Side-chain changes in a nanobody against a bacterial polymer-forming cytoskeletal protein

The target was a bacterial polymer-forming cytoskeletal protein, or possibly one domain of it: MPKKTVVGEFEGNKFVLENTWLSGAKLFHGGELVASNSEQFALDKNKAIMSAKVMIGEVERLVEVFAYAIFTVKLQIRIDGKKIAGDKL

The starting nanobody, numbered sequentially along the chain like the target, was: QVQLVESGGGLVQAGGSLRLSCAASGSIDIIIFMGWYRQAPGKQRELVATINYKGETEYADSVKGRFTISRDNAKNTVYLQMNSLKPEDTAVYYCRHLILVRGRPDVYWGQGTQVTVSS

Co-folded model of the target and the binder:
Amino acid sequence: MPKKTVVGEFEGNKFVLENTWLSGAKLFHGGELVASNSEQFALDKNKAIMSAKVMIGEVERLVEVFAYAIFTVKLQIRIDGKKIAGDKL
Amino acid sequence: QVQLVESGGGLVQAGGSLRLSCAASGSIDIIIFMGWYRQAPGKQRELVATINYKGETEYADSVKGRFTISRDNAKNTVYLQMNSLKPEDTAVYYCRHLILVRGRPDVYWGQGTQVTVSS
Repeated sequence: MPKKTVVGEFEGNKFVLENTWLSGAKLFHGGELVASNSEQFALDKNKAIMSAKVMIGEVERLVEVFAYAIFTVKLQIRIDGKKIAGDKL
Repeated sequence: QVQLVESGGGLVQAGGSLRLSCAASGSIDIIIFMGWYRQAPGKQRELVATINYKGETEYADSVKGRFTISRDNAKNTVYLQMNSLKPEDTAVYYCRHLILVRGRPDVYWGQGTQVTVSS
């Protein structure tokens, strides 16, 4: 079963988003798991499926993951509301 | 209105077999994703087997080689053939489908059917 991976960087910080149909989505910051969601479907592309507050430098940032997963899995990482990586939803 | 109705659960001895059915009724455009889930007492509900609209299947590692998901599109019915049953397969089994109705996708659940595997 293929794992879908989205990799993003923001101000030198690496984010990895991994998704499988069986286990759902997991978001890593610098290799550390900071959020997860085990749901198979995402029907509202305007609602984050996960979020975490992380320190990037000396600034606390909101990291959010958006998804639209019906026929295929589309995933997007946003920091403070701006897309940094992933699919166009 | 779309309804999912499971059947085929029951009590069976270890090593035995059961076949579960999930019949979908109502006005349905397409069933995009068909899944069997199970929940054992004190455990979280887990995805067991899936088949999508293209016929592609996936199985949890714990049931690979023993369980087979299939569908009959003419009857809007999905089956779970469960062979070589073990006591750890004891759970309430649910079907959960992603269904397109009048162009709108939504998630539907069945009521659940109990499977009990005795040693």

All structures and binding effects described here were predicted by computation, and none was measured.

The first mutant was p.Ile32Leu + p.Tyr53Arg. The binder's Ile32, in CDR1, had rested against target Ile70 and Phe71, and its Tyr53, in CDR2, against Phe71. The result was a large predicted loss, and the starting design remained the baseline. No reliable binding arrangement emerged. Both changes altered contacts with the same hydrophobic loop, so either could have been responsible.

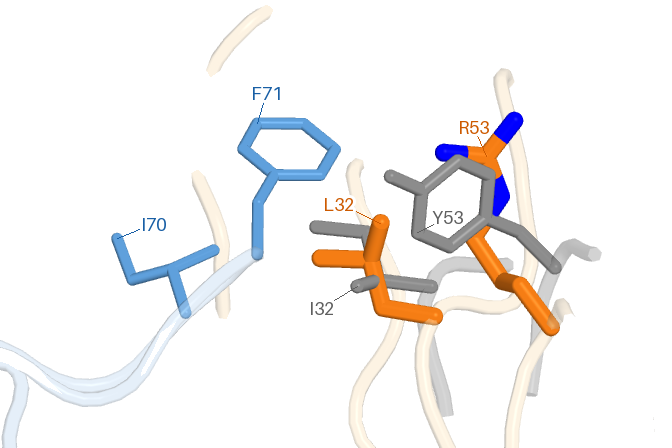
The p.Ile32Leu + p.Tyr53Arg changes near target Ile70 and Phe71, with old side chains in gray, new ones in orange and target residues in blue. The close-ups each come from a single predicted structure, whose polar contacts are dashed; the text follows the consensus of the predictions, so the two can differ.

The second mutant, p.Glu56Ile, replaced a CDR2 glutamate that had no consistent contact with the target. Predicted binding was essentially unchanged, and the baseline stayed. The isoleucine found no lasting partner either, which probably explained why exchanging a charge for a hydrocarbon mattered so little here.

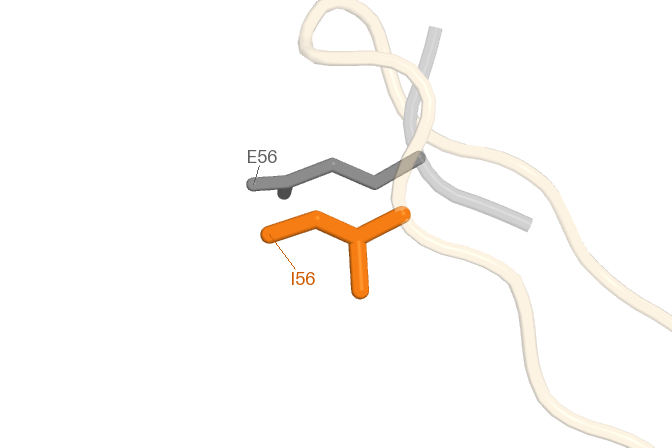
The p.Glu56Ile change, with no target residue near enough to be drawn.

Next, p.Ile32Arg changed only the binder isoleucine that lay against target Ile70 and Phe71. This mutant was predicted to bind far more weakly and was dropped. It could not be placed on the target with confidence. A long, charged side chain was probably a poor substitute for a compact one against these nonpolar residues.

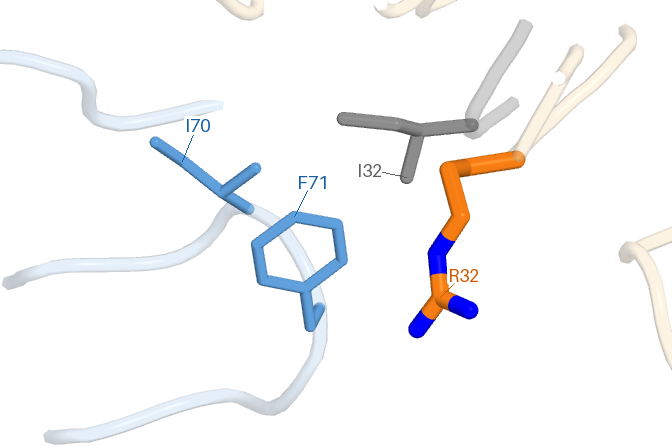
The p.Ile32Arg change beside target Ile70 and Phe71.

In p.Glu58Ala + p.Leu100Arg, the binder's Glu58 in CDR2 had touched target Met1, while Leu100 in CDR3 had no regular partner. There was no appreciable predicted change, so neither was kept. Ala58 made no persistent contact, and Arg100 only grazed target Phe71. Both positions seemed peripheral in this baseline, although opposing effects could have cancelled.

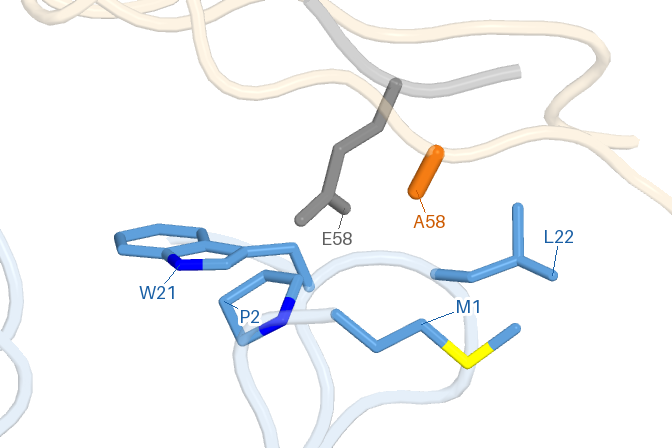
The p.Glu58Ala change near target Met1, Pro2, Trp21 and Leu22.

The fifth mutant was p.Tyr59Leu + p.Val107Tyr. The binder's Tyr59 in CDR2 had only brushed target Leu22, whereas Val107 in CDR3 had leaned on target Phe41. Predicted binding was weaker, and the baseline stood. The complex had no dependable model. A bulky tyrosine might have crowded Phe41, but its effect could not be separated from that of the leucine.

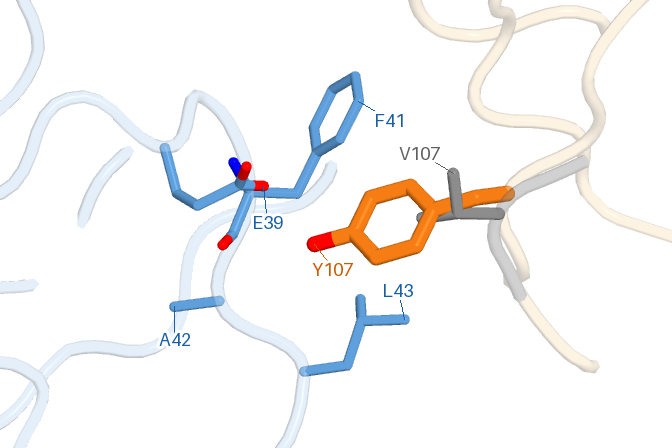
The p.Val107Tyr change near target Glu39, Phe41, Ala42 and Leu43.

With p.Ile32Glu, an acidic residue replaced the binder's isoleucine against target Ile70 and Phe71. A large predicted loss ruled it out, and again no convincing docking geometry appeared. Since both charges had now been unfavorable here, the likely difficulty was placing any long, charged group against a hydrophobic surface.

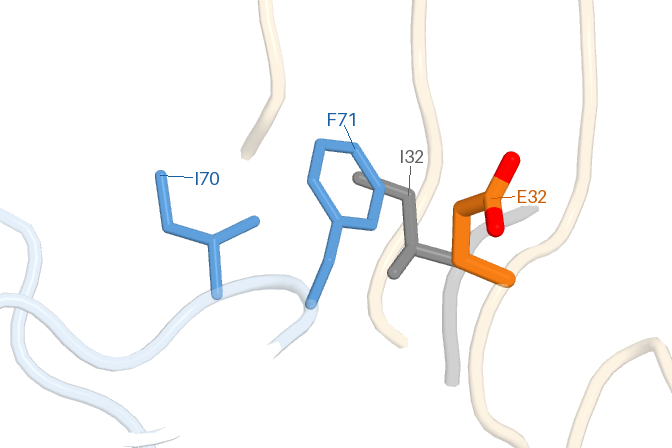
The p.Ile32Glu change beside target Ile70 and Phe71.

The seventh mutant, p.Ile32Val + p.Tyr59Thr, shortened the binder's contact residue for target Ile70 and Phe71 and replaced the tyrosine that skimmed target Leu22. It was predicted to bind about as tightly as the baseline and was not adopted. Val32 kept Phe71 but lost Ile70, Thr59 still skimmed Leu22, and binder Glu58 gained a hydrogen bond to the backbone of target Met1. Valine, like isoleucine and unlike leucine, branches at the beta carbon, which suggested that position 32 accommodated this compact shape.

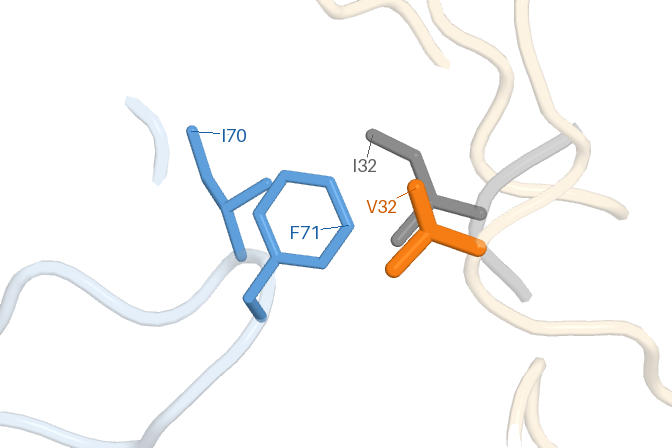
The p.Ile32Val change beside target Ile70 and Phe71.

The change p.Phe33Arg replaced a CDR1 ring that had packed against target Trp21 and Phe41. It brought a predicted gain and became the baseline. Arg33 retained both aromatic partners and also reached target Gln40. Elsewhere in the binder, Thr50 formed a hydrogen bond to Gln40, and Glu58 bonded to the backbone of target Met1 and Leu22. Arginine can lay its aliphatic stem and flat, charged tip against aromatic rings while remaining available to polar groups, which plausibly suited this mixed patch.

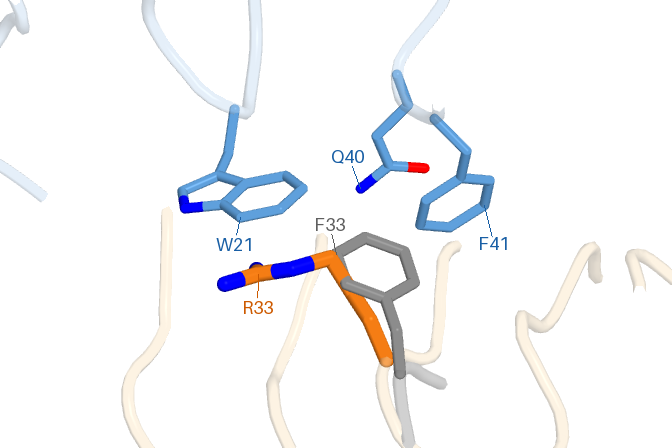
The p.Phe33Arg change among target Trp21, Gln40 and Phe41.

The ninth mutant was p.Glu56Ile + p.Glu58Ala. In the new baseline, both binder glutamates touched target Met1, and Glu58 made the backbone hydrogen bonds to Met1 and Leu22. The mutant was predicted to bind more tightly, and both changes were carried forward. Ile56 settled against target Pro2 and Trp21, while Ala58 lightly touched Trp21 and Leu22. The binder's Arg33 exchanged its packing against target Gln40 for a backbone hydrogen bond, Tyr37 packed against Gln40, and Thr50 traded its bond to Gln40 for contact with Trp21. A less charged CDR2 probably suited this nonpolar surface. Each change had appeared earlier in a neutral mutant, so the benefit might have required their pairing, Arg33, or both.

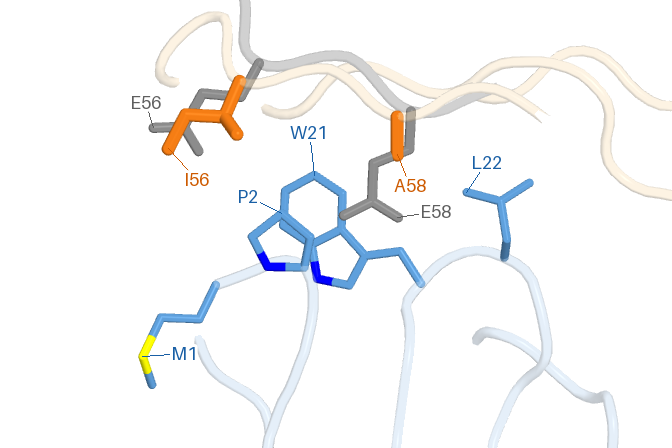
The p.Glu56Ile + p.Glu58Ala changes near target Met1, Pro2, Trp21 and Leu22.

In p.Thr50Ile + p.Pro105Tyr, the binder's Thr50 in CDR2 had been in contact with target Trp21, and Pro105 in CDR3 with target Ile70. Predicted binding was much weaker, and the pair was discarded. No trustworthy complex was obtained. Both replacements added bulk at existing contacts, and removing proline might also have loosened CDR3, but the cause remained unresolved.

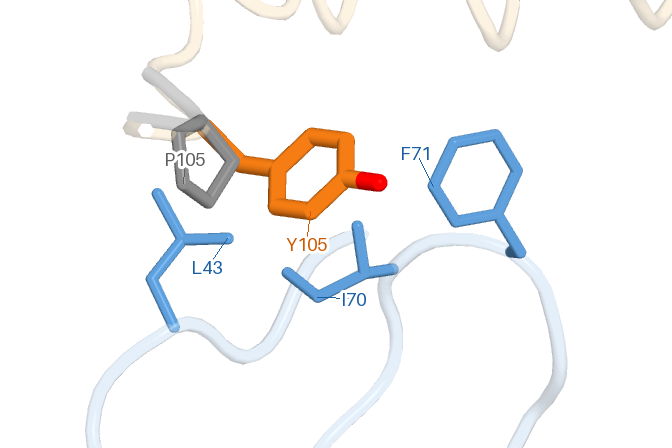
The p.Pro105Tyr change near target Leu43, Ile70 and Phe71, with the mutant superimposed on the baseline's pose.

The eleventh mutant, p.Thr50Ser + p.His97Leu, trimmed the binder threonine against target Trp21 and replaced a CDR3 histidine that grazed target Phe41. The predicted loss was large, leaving the baseline in place. Ser50 scarcely reached Trp21, and Leu97 had no stable contact. Binder Ala58 now packed against Trp21, but Ile56 lost target Pro2. Threonine's methyl group might have supported the fit around Trp21, although the leucine could also have disturbed CDR3.

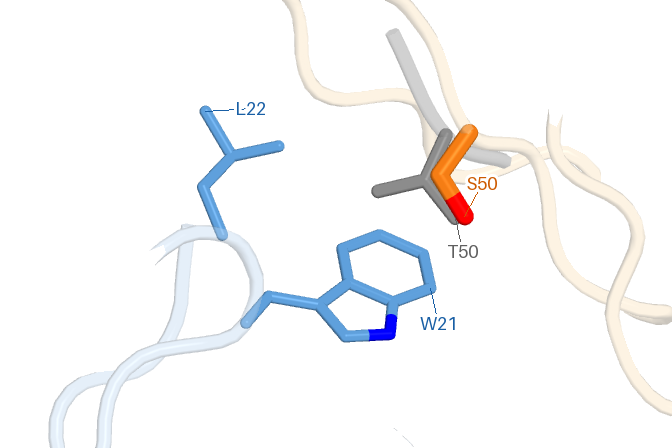
The p.Thr50Ser change near target Trp21 and Leu22.

Next came p.Arg33Lys + p.Ala58Val. The binder's Arg33 had lain against target Trp21 and Phe41 and bonded to the Gln40 backbone, while Ala58 had lightly touched Trp21 and Leu22. This mutant was predicted to bind much more weakly and was set aside. Its position on the target was uncertain. Lysine kept the charge but lacked the flat group that arginine and phenylalanine could both offer to aromatic rings. Crowding by valine was another possible cause.

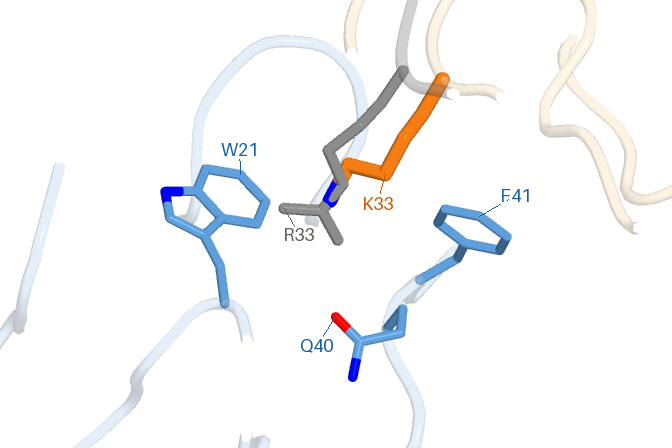
The p.Arg33Lys change among target Trp21, Gln40 and Phe41.

The mutant p.Asn52Ile + p.Tyr53Arg altered neighbors in CDR2 that had contacted target Trp21 and Phe71, respectively. A large predicted loss followed, and the baseline was retained. Ile52 still met Trp21, but Arg53 had no steady partner. Binder Thr50 lost Trp21 and Ile56 lost target Pro2, while Ala58 picked up target Met1. Both mutants containing Arg53 had fared poorly, which hinted that the tyrosine ring mattered, though it was never changed alone.

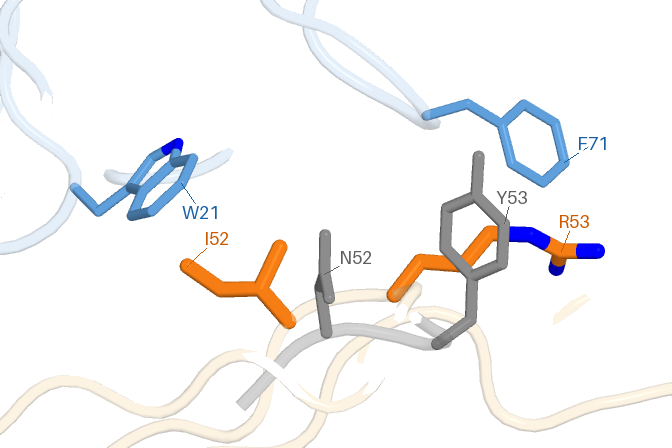
The p.Asn52Ile + p.Tyr53Arg changes near target Trp21 and Phe71.

The fourteenth mutant, p.Asp106Asn, neutralized a CDR3 aspartate that only just reached target Leu43. Predicted binding stayed about the same, as did the baseline. Asparagine made the same glancing contact, suggesting that this charge contributed little.

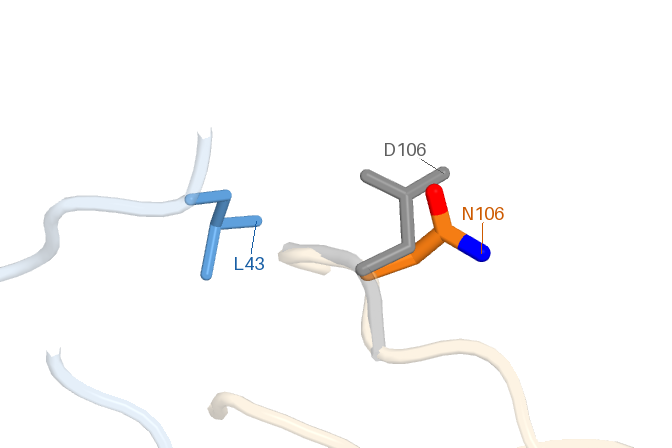
The p.Asp106Asn change beside target Leu43.

In p.Ile32Thr + p.Gly103Ser, the binder's Ile32 had packed against target Ile70 and Phe71, and Gly103 in CDR3 had no sustained contact. Predicted binding was stronger, making this mutant the baseline. Thr32 kept Phe71 and formed a hydrogen bond to the Ile70 backbone, and binder Leu100 gained packing against Phe71. Ser103 remained without a steady partner. Threonine preserved the beta branching of isoleucine and valine while adding a small, uncharged hydroxyl. That offered a plausible explanation, but an effect of serine on the loop could not be excluded.

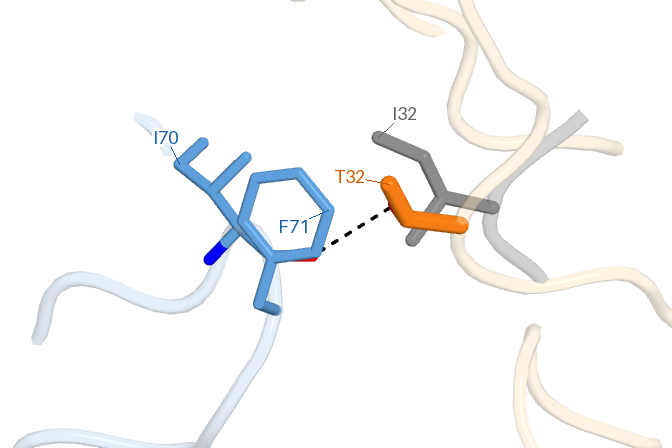
The p.Ile32Thr change beside target Ile70 and Phe71.

The sixteenth mutant was p.Tyr59Pro + p.Arg96Asn. The binder's Tyr59 had brushed target Leu22, and Arg96 in CDR3 had formed a salt bridge with target Glu39 while lying against Phe41. The pair gave a large predicted loss and was not kept. Asn96 still touched Phe41, but the salt bridge was gone. Pro59 stayed in marginal contact with Leu22, and binder Ala58 lost target Pro2. Losing the charge pair was a likely cause, though proline might also have distorted the neighboring backbone.

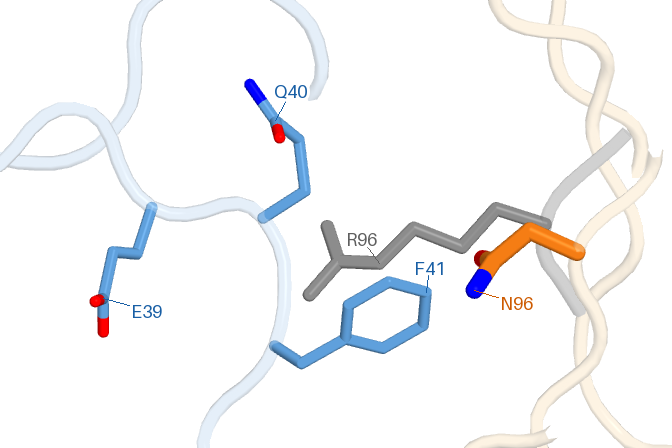
The p.Arg96Asn change near target Glu39, Gln40 and Phe41.

The change p.Leu100Trp enlarged a CDR3 residue that by now rested on target Ile70 and Phe71. Predicted binding was far weaker, so leucine stayed. No credible bound arrangement was found. Flexible arginine had been tolerated when this position lay at the margin, but a large, rigid ring probably could not fit the closer contact that had since developed.

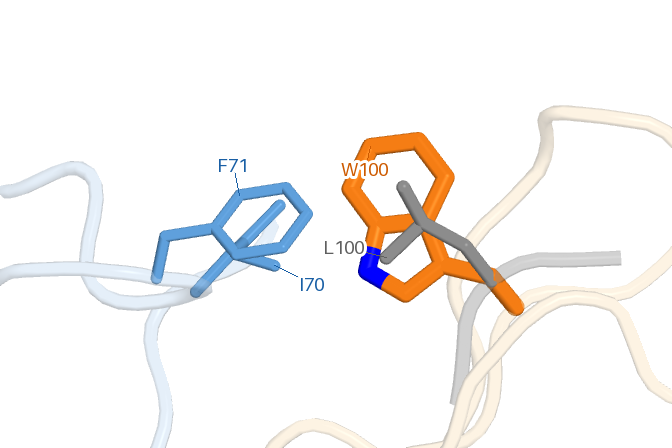
The p.Leu100Trp change beside target Ile70 and Phe71.

The mutant p.Thr50Ala shortened the binder threonine that lay against target Trp21. It was predicted to bind far more weakly, and the baseline held. The nanobody adopted a different orientation, with Ala50 against target Phe41. This single change suggested that threonine helped seat the binder, consistent with the predicted losses in the mutants carrying serine or isoleucine there.

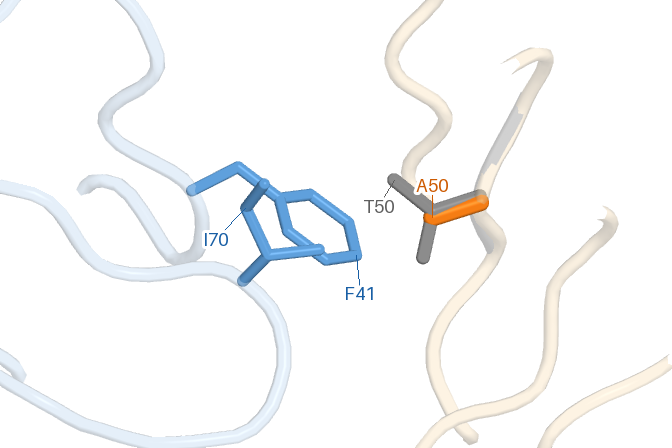
The p.Thr50Ala change near target Phe41 and Ile70, with the baseline binder superimposed on the mutant's pose.

The best design overall was therefore the fifteenth mutant, which differed from the start by p.Ile32Thr + p.Phe33Arg + p.Glu56Ile + p.Glu58Ala + p.Gly103Ser. It was predicted to bind much more tightly than the starting nanobody, with a confidently modelled interface.

Its sequence was: QVQLVESGGGLVQAGGSLRLSCAASGSIDIITRMGWYRQAPGKQRELVATINYKGITAYADSVKGRFTISRDNAKNTVYLQMNSLKPEDTAVYYCRHLILVRSRPDVYWGQGTQVTVSS

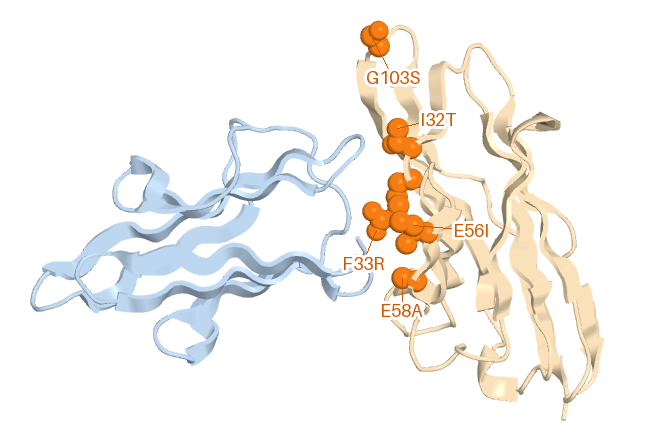
The whole final complex, with the target in pale blue, the binder in pale orange and side chains that differ from the start as orange spheres.

The predictions favored a binder that covered the target's aromatic loop residues Trp21, Phe41 and Phe71 with closely fitted side chains. At target Ile70 and Phe71, they favored a compact, beta-branched residue at binder position 32, with threonine also able to bond to the backbone. Binder Ile30, Tyr53, Leu98, Leu100 and Pro105 supplied the surrounding packing. Between target Trp21 and Phe41, arginine was preferred to phenylalanine at binder position 33. Around target Trp21 and Pro2, the favored combination was binder Thr50 and Asn52 with nonpolar Ile56 and small Ala58. Binder Arg96 paired with target Glu39 and joined Leu98 and Val107 against Phe41, while framework Tyr37 hydrogen-bonded to target Gln40 and Leu47 packed against Leu22 and Gln40.

The clearest things to avoid, according to the predictions, were a charge at binder position 32, tryptophan at 100 and alanine at 50, since each was unfavorable alone. Paired changes gave more tentative warnings against lysine at 33, arginine at 53, tyrosine at 105 or 107, and removal of the positive charge at 96.